# Mutating an antibody against a bacterial Ras family protein

The target was a bacterial Ras family protein: MKSAVVVIGSHFVGKSKTINVYLKPKLGLTQKAHVFTLNEKDGFILSQSFEEADRSVDEVIKKYGKYYYFVVAARPKNEEPSNLCEVLEKLSNAGFIVHTVIIDPNDNEIYYDKKADEIINYLKG

The starting antibody Fv, numbered sequentially along its heavy (H:) and light (L:) chains, was: VH: EVQLQQSGPDLVKPGASVKISCKTSGYTFTDYEMHWVKQSHGKSLEWIGGIEPKNGKTSYNQKFKDKATMTVDKSSSTGYMELRSLTSEDSAVYYCTRPLGKDPDDNEFAYWGQGTLVTVSS VL: DIQMTQTTSSLSASLGDRVTITCSASQGIAFTLNWYQQKPDGTVKLLIYYADILQSGVPSRFSGSGSGTDYSLTISNLEPEDIATYYCQQSLNEPYTFGGGTKLEIK

Here is the predicted structure of the unmutated complex.
Amino acid sequence: MKSAVVVIGSHFVGKSKTINVYLKPKLGLTQKAHVFTLNEKDGFILSQSFEEADRSVDEVIKKYGKYYYFVVAARPKNEEPSNLCEVLEKLSNAGFIVHTVIIDPNDNEIYYDKKADEIINYLKG
Amino acid sequence: EVQLQQSGPDLVKPGASVKISCKTSGYTFTDYEMHWVKQSHGKSLEWIGGIEPKNGKTSYNQKFKDKATMTVDKSSSTGYMELRSLTSEDSAVYYCTRPLGKDPDDNEFAYWGQGTLVTVSS
Amino acid sequence: DIQMTQTTSSLSASLGDRVTITCSASQGIAFTLNWYQQKPDGTVKLLIYYADILQSGVPSRFSGSGSGTDYSLTISNLEPEDIATYYCQQSLNEPYTFGGGTKLEIK
Repeated sequence: MKSAVVVIGSHFVGKSKTINVYLKPKLGLTQKAHVFTLNEKDGFILSQSFEEADRSVDEVIKKYGKYYYFVVAARPKNEEPSNLCEVLEKLSNAGFIVHTVIIDPNDNEIYYDKKADEIINYLKG
Repeated sequence: EVQLQQSGPDLVKPGASVKISCKTSGYTFTDYEMHWVKQSHGKSLEWIGGIEPKNGKTSYNQKFKDKATMTVDKSSSTGYMELRSLTSEDSAVYYCTRPLGKDPDDNEFAYWGQGTLVTVSS
Repeated sequence: DIQMTQTTSSLSASLGDRVTITCSASQGIAFTLNWYQQKPDGTVKLLIYYADILQSGVPSRFSGSGSGTDYSLTISNLEPEDIATYYCQQSLNEPYTFGGGTKLEIK
């Protein structure tokens, strides 16, 4: 089953850190890379949130919805603007099993490392 | 309407340098990378490199690292590529091009200049 | 470097034909494959990106498919304006490399 993980966090709380510093190395990627292979299936990672990158959810699904794994970032529902509800709905409609990982502010780098492990565990199913 | 307008053809002597310009309009120059592509004698296309206009950061195909220098002028929304120490192997059409989107690593080249013919004659 | 191969360098077809142009990569490129049309006057145009997405303004008779290392561009119902050379390009890793091109002529 196609798997998506939506990494949820407010501005400056470590979404990009979790993805770029901790997740990408665990998948064998450099910081600039965004395509990975897991269990012989291709996946795609977007580290900037839809809101911060001014991305259209429809265009992202059109371009990247063919990947077996998809990791994206979004802001929580209570932050303006937030694309979270649209992201969750459209990823599900595109055939992904959708998981969420919430990132809160934290002083301990181990926190972000564990969050990256959580993301990988969801991708593996 | 996105437009990339390149400088006209150049006939140059071996050992000289040439600087090709690519003037842009119809979009925010600093939001998108500018890339350069060589086409030798009507055949293969070769990626030369790309430049981020916002900060001047470049990435070069290693094949062209000692041949080409890319620069930008933000005030005129113009990119430049200088080719140095010209030989007959540098005779080609050179294109500037812009990616489709702003997203990281978007390297599908949606907009192209008209090409600049460089002829290196003995 | 990822090598892109278009084994057919020249192709002749009749108006109305369905034409398929193929492209292979020296390693898997995970759909990061783009198709370009170059008209005889040198004008270059993006047709298809990410293997199968049609660029805005491109006629629907153009389509792309493929995965892994093997990709193709299909033109259904060939038109006179389709006289051009077609290039594939991978955008997975620098240097972004192009195939050698397939020149399409109409009989």

Structures and outcomes alike were computed rather than measured, with each mutation's effect inferred from how a prediction model scored the interface.

## The light chain and the tip of CDR-H3

The first design carried L:I53R in CDR-L2, where the isoleucine lay against the target's helical Lys62 and Lys63. Predicted affinity was far lower, and the starting antibody remained the template. The model could not place the variant reliably, but a positive charge beside two lysines was a likely source of repulsion.

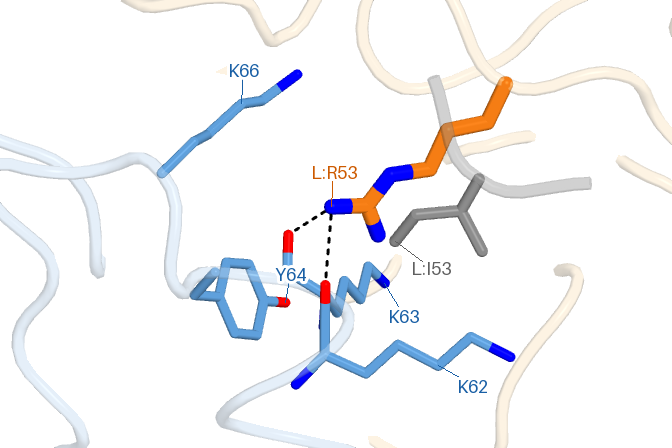
L:I53R near target Lys62, Lys63, Tyr64 and Lys66, with the old side chain gray, the new one orange and the target blue. Only one of the repeated predictions is pictured each time, with dashes for its possible hydrogen bonds; the text goes by what most predictions agree on, which may be fewer bonds.

Next came H:P104Y in CDR-H3 and L:T32P in CDR-L1, whose original residues only grazed target Gln48 and Tyr67, respectively. The pair was predicted to stabilize the complex and became the template. H:Tyr104 met His34 and hydrogen-bonded to Ser47, while L:Pro32 stayed marginal. H:Asp105 traded its bond to His34 for one to Tyr64 and reached Phe44, and L:Tyr50 replaced L:Ala30 in bonding to Tyr67. This rearrangement may have helped, though neither mutation could be credited alone.

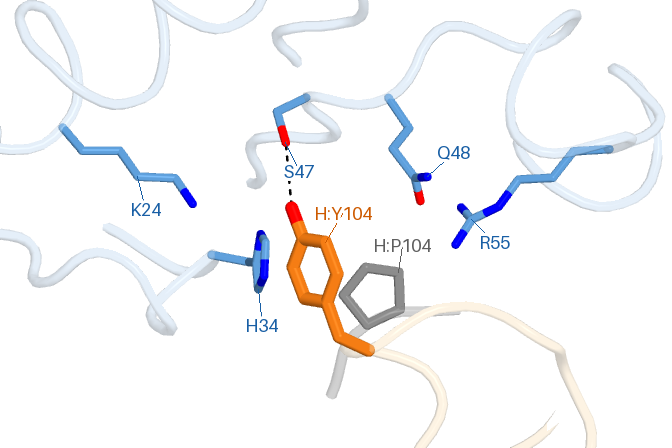
H:P104Y with target Lys24, His34, Ser47, Gln48 and Arg55.

L:F31L and L:Y50N replaced two aromatic rings. Both touched target Lys66 and Tyr67, and L:Tyr50 also lay against Lys63 and Tyr64, with hydrogen bonds to Tyr67 and, through backbone, Lys66. The design was far inferior by the score and was dropped. No dependable structure emerged, but the smaller side chains probably covered too little of this patch.

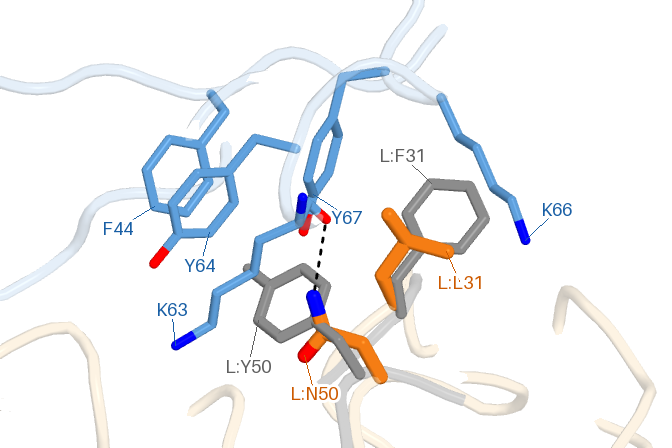
L:Y50N and L:F31L with target Phe44, Lys63, Tyr64, Lys66 and Tyr67.

Another design combined H:K57E, at a CDR-H2 position with no consistent contact, with H:D105W. The aspartate touched target His34 and Phe44, hydrogen-bonded to Tyr64 and formed a salt bridge with Arg55. Predicted affinity rose, and both mutations entered the template. H:Trp105 gave up the salt bridge but kept the other contacts and added Leu46. H:Tyr104 left Ser47 to bond with His34 and the Lys32 backbone. A large ring plausibly suited the nonpolar strand residues Phe44 and Leu46, although H:Glu57, still out of contact, may also have contributed.

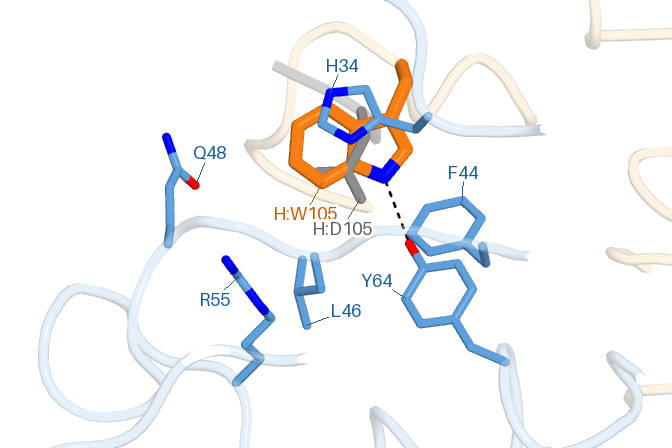
H:D105W with target His34, Phe44, Leu46, Gln48, Arg55 and Tyr64.

## Around Tyr64 and Tyr67

L:P32Y and L:Y50K changed a proline that skimmed target Tyr67 and the tyrosine that spanned Lys63, Tyr64, Lys66 and Tyr67. Together they were predicted to diminish binding, so the template stood. L:Tyr32 bonded to His34 and Tyr64 and touched Val35, but L:Lys50 lost Tyr67, H:Trp105 lost Phe44, and H:Tyr104 lost its bond to His34. Crowding of CDR-H3, or another lysine in a positive patch, may have outweighed the gains.

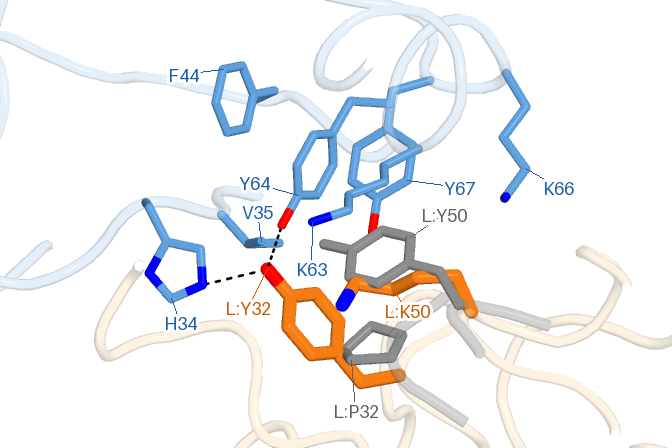
L:Y50K and L:P32Y with target His34, Val35, Phe44, Lys63, Tyr64, Lys66 and Tyr67.

L:Y50E altered the same tyrosine, this time alongside H:Y104R, which replaced the ring lying against target Lys32 and His34. This design was predicted to destabilize the complex severely and was set aside. Its binding mode was too uncertain to read. Glutamate might seem a good match for nearby lysines, but it probably could not replace an aromatic surface.

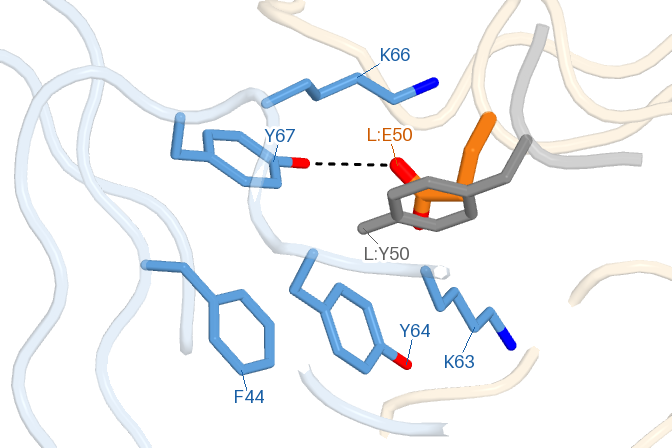
L:Y50E with target Phe44, Lys63, Tyr64, Lys66 and Tyr67.

## CDR-H3 and its surroundings

H:L100P and L:E94L changed CDR-H3 and CDR-L3 residues that had no lasting contact with the target. The result was inferior by the score and was not kept. Neither new residue engaged the target either, yet L:Tyr50 lost its backbone bond to Lys66, while L:Tyr49 reached Lys63 and L:Ile53 reached Lys66. An indirect change in loop shape was possible, but the contacts gave no clear explanation.

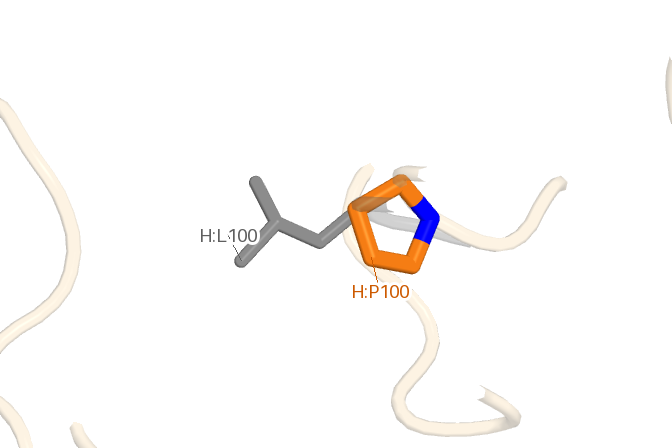
H:L100P, with no target residue close enough to be drawn.

H:K102R swapped a CDR-H3 lysine that also lacked a regular partner. Predicted affinity was about the same, and the template kept its lysine. The arginine only brushed target Ala53 and Asp54, apparently too lightly to matter.

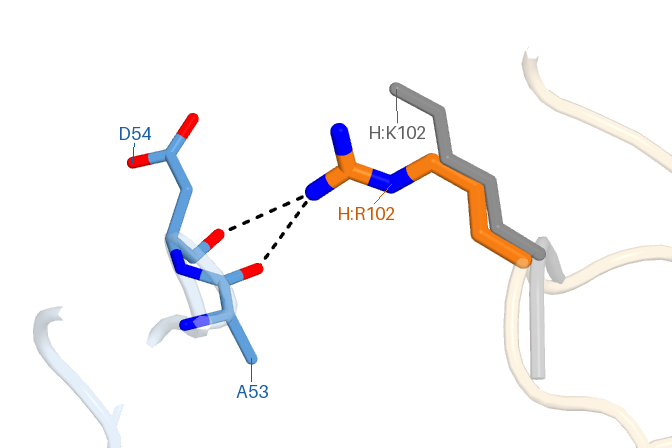
H:K102R with target Ala53 and Asp54.

H:E33D, at a CDR-H1 position without stable contacts, was paired with H:W105P, which removed the ring touching target His34, Phe44, Leu46 and Tyr64. Predicted affinity fell, leaving the template in place. H:Asp33 stayed out of contact, and H:Pro105 hardly reached the tryptophan's partners. H:Tyr104 lost both hydrogen bonds, and L:Tyr50 lost its bond to Lys66. The vacated nonpolar surface was the likelier cause, though the mutations were not separated.

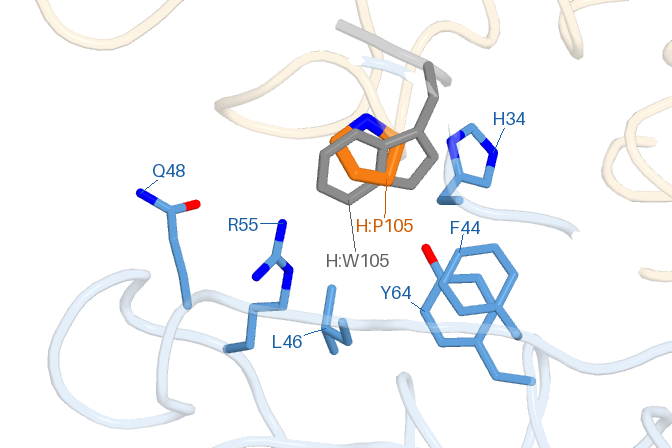
H:W105P with target His34, Phe44, Leu46, Gln48, Arg55 and Tyr64.

## Facing Lys63 and Lys66

H:E108G and L:D52V removed acids that formed salt bridges with target Lys63 and Lys66, respectively. The combination was predicted to diminish binding sharply and was discarded. The model found no trustworthy arrangement for the complex. Leaving two lysines with less polar support was a plausible cause, and glycine may also have loosened CDR-H3.

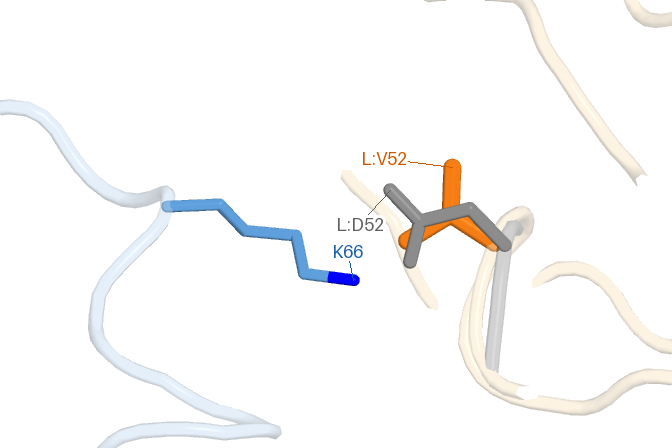
L:D52V beside target Lys66, with the variant laid onto the template's pose.

H:D106F replaced the other acid paired with target Lys63. By the score it was far inferior, and the aspartate stayed. The phenylalanine met Tyr64, but the salt bridge vanished, as did both hydrogen bonds of H:Tyr104 and the contact between H:Trp105 and Phe44. This single mutation suggested that the small acid both balanced Lys63 and let its neighbors sit properly.

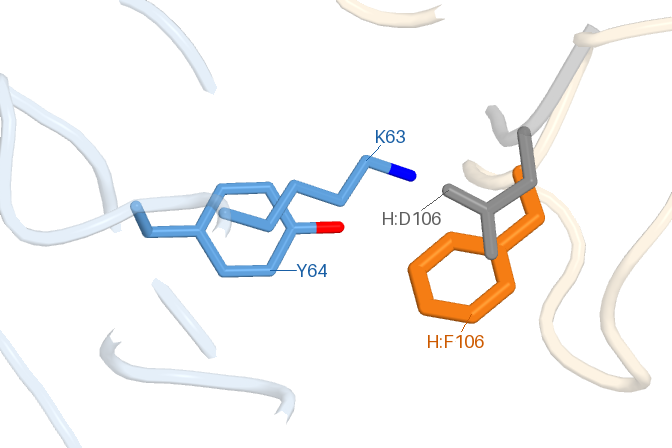
H:D106F with target Lys63 and Tyr64.

H:E108P and L:I53Y changed the glutamate bridging to target Lys63 and the isoleucine against Lys62 and Lys63. Predicted affinity dropped steeply, and neither was retained. With no reliable structure, the lost charge, a proline-constrained loop and the bulkier tyrosine all remained possible causes.

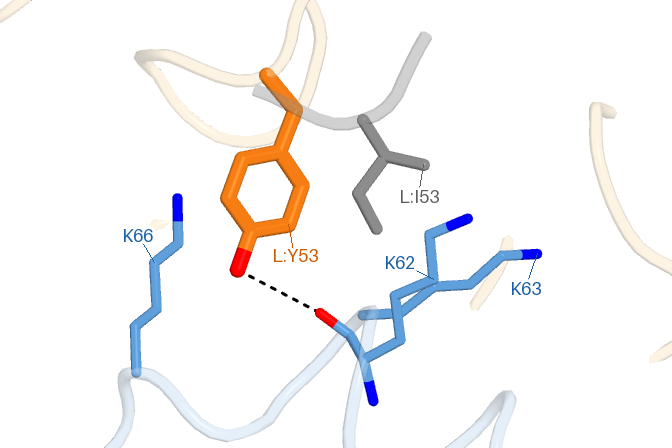
L:I53Y with target Lys62, Lys63 and Lys66.

L:D52N turned the aspartate paired with target Lys66 into its neutral amide. The design was about level by the score and was not adopted. Asparagine hydrogen-bonded to the same lysine, so a polar partner seemed sufficient there. That cast more suspicion on H:E108G in the earlier pair, without clearing the nonpolar valine.

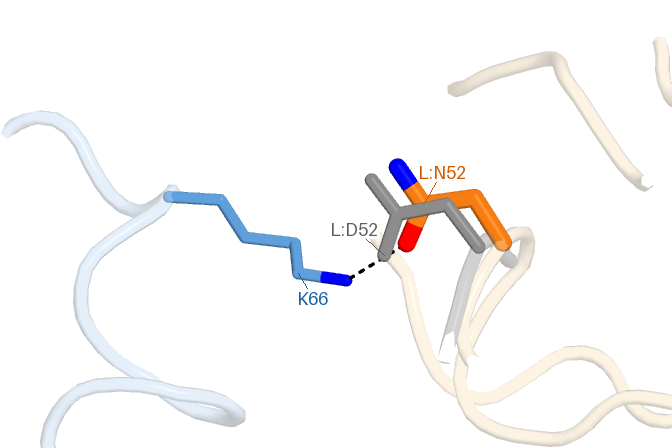
L:D52N with target Lys66.

## The contacts at His34 and Lys62

H:Y104R was then tried alone, replacing the tyrosine that hydrogen-bonded to target His34 and the Lys32 backbone. It was predicted to leave binding essentially unchanged, and the template kept tyrosine. Arginine made no persistent contact, so the tyrosine's bonds appeared dispensable. By inference, L:Y50E had caused most of the loss when the two were combined.

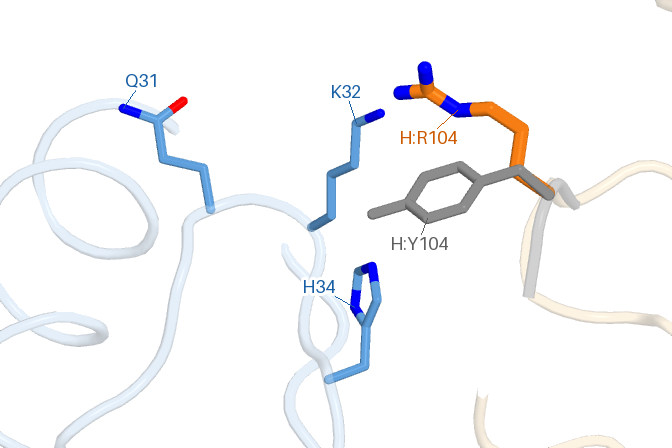
H:Y104R with target Gln31, Lys32 and His34.

L:I53L exchanged the isoleucine against target Lys62 and Lys63 for its isomer. It was predicted to boost binding and became the template. Leucine touched the same lysines, while L:Tyr50 eased away from Lys66 but kept its backbone bond. The different branching may have fitted the lysines' hydrocarbon stems better, though the contacts alone did not explain the gain.

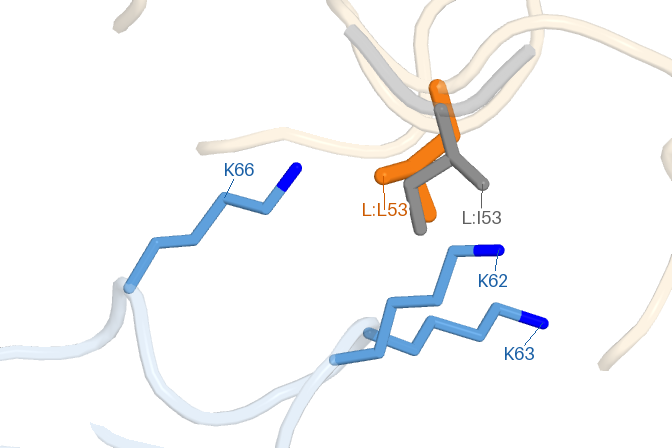
L:I53L with target Lys62, Lys63 and Lys66.

## What this target wants

The best design carried H:K57E, H:P104Y, H:D105W, L:T32P and L:I53L. It was far superior to the start by the score, and its interface was modelled with confidence.

Its sequence was: VH: EVQLQQSGPDLVKPGASVKISCKTSGYTFTDYEMHWVKQSHGKSLEWIGGIEPKNGETSYNQKFKDKATMTVDKSSSTGYMELRSLTSEDSAVYYCTRPLGKDYWDNEFAYWGQGTLVTVSS VL: DIQMTQTTSSLSASLGDRVTITCSASQGIAFPLNWYQQKPDGTVKLLIYYADLLQSGVPSRFSGSGSGTDYSLTISNLEPEDIATYYCQQSLNEPYTFGGGTKLEIK

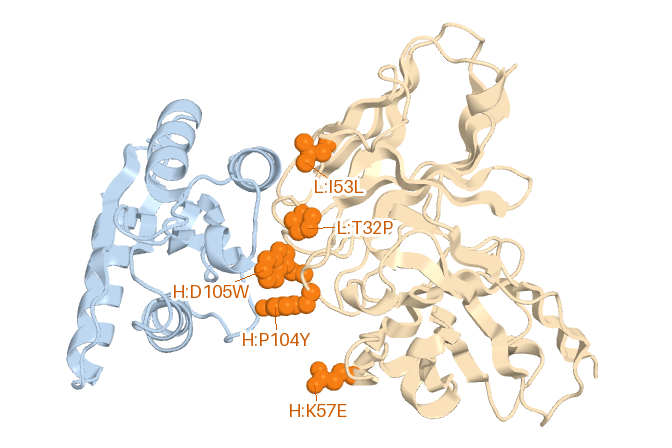
The final complex, with the target pale blue, the binder pale orange and the side chains that differ from the start as orange spheres.

The predictions favored acids facing target Lys63, most clearly H:Asp106 and probably H:Glu108, whose replacements always came with a second mutation. They also favored a large aromatic at H:105 over His34, Phe44 and Leu46, tyrosine at L:50 against Tyr64 and Tyr67, and a medium aliphatic residue, preferably leucine, at L:53. Lys66 accepted either aspartate or asparagine at L:52, while H:102 and H:104 tolerated arginine.

The final interface also included H:Asp103 against Arg55, L:Ala30 and L:Phe31 against Tyr67, and L:Leu92 against Val35, none tested individually. The predictions argued against putting positive charge at L:53, stripping acids away from Lys63, or giving up the rings at L:50 and H:105.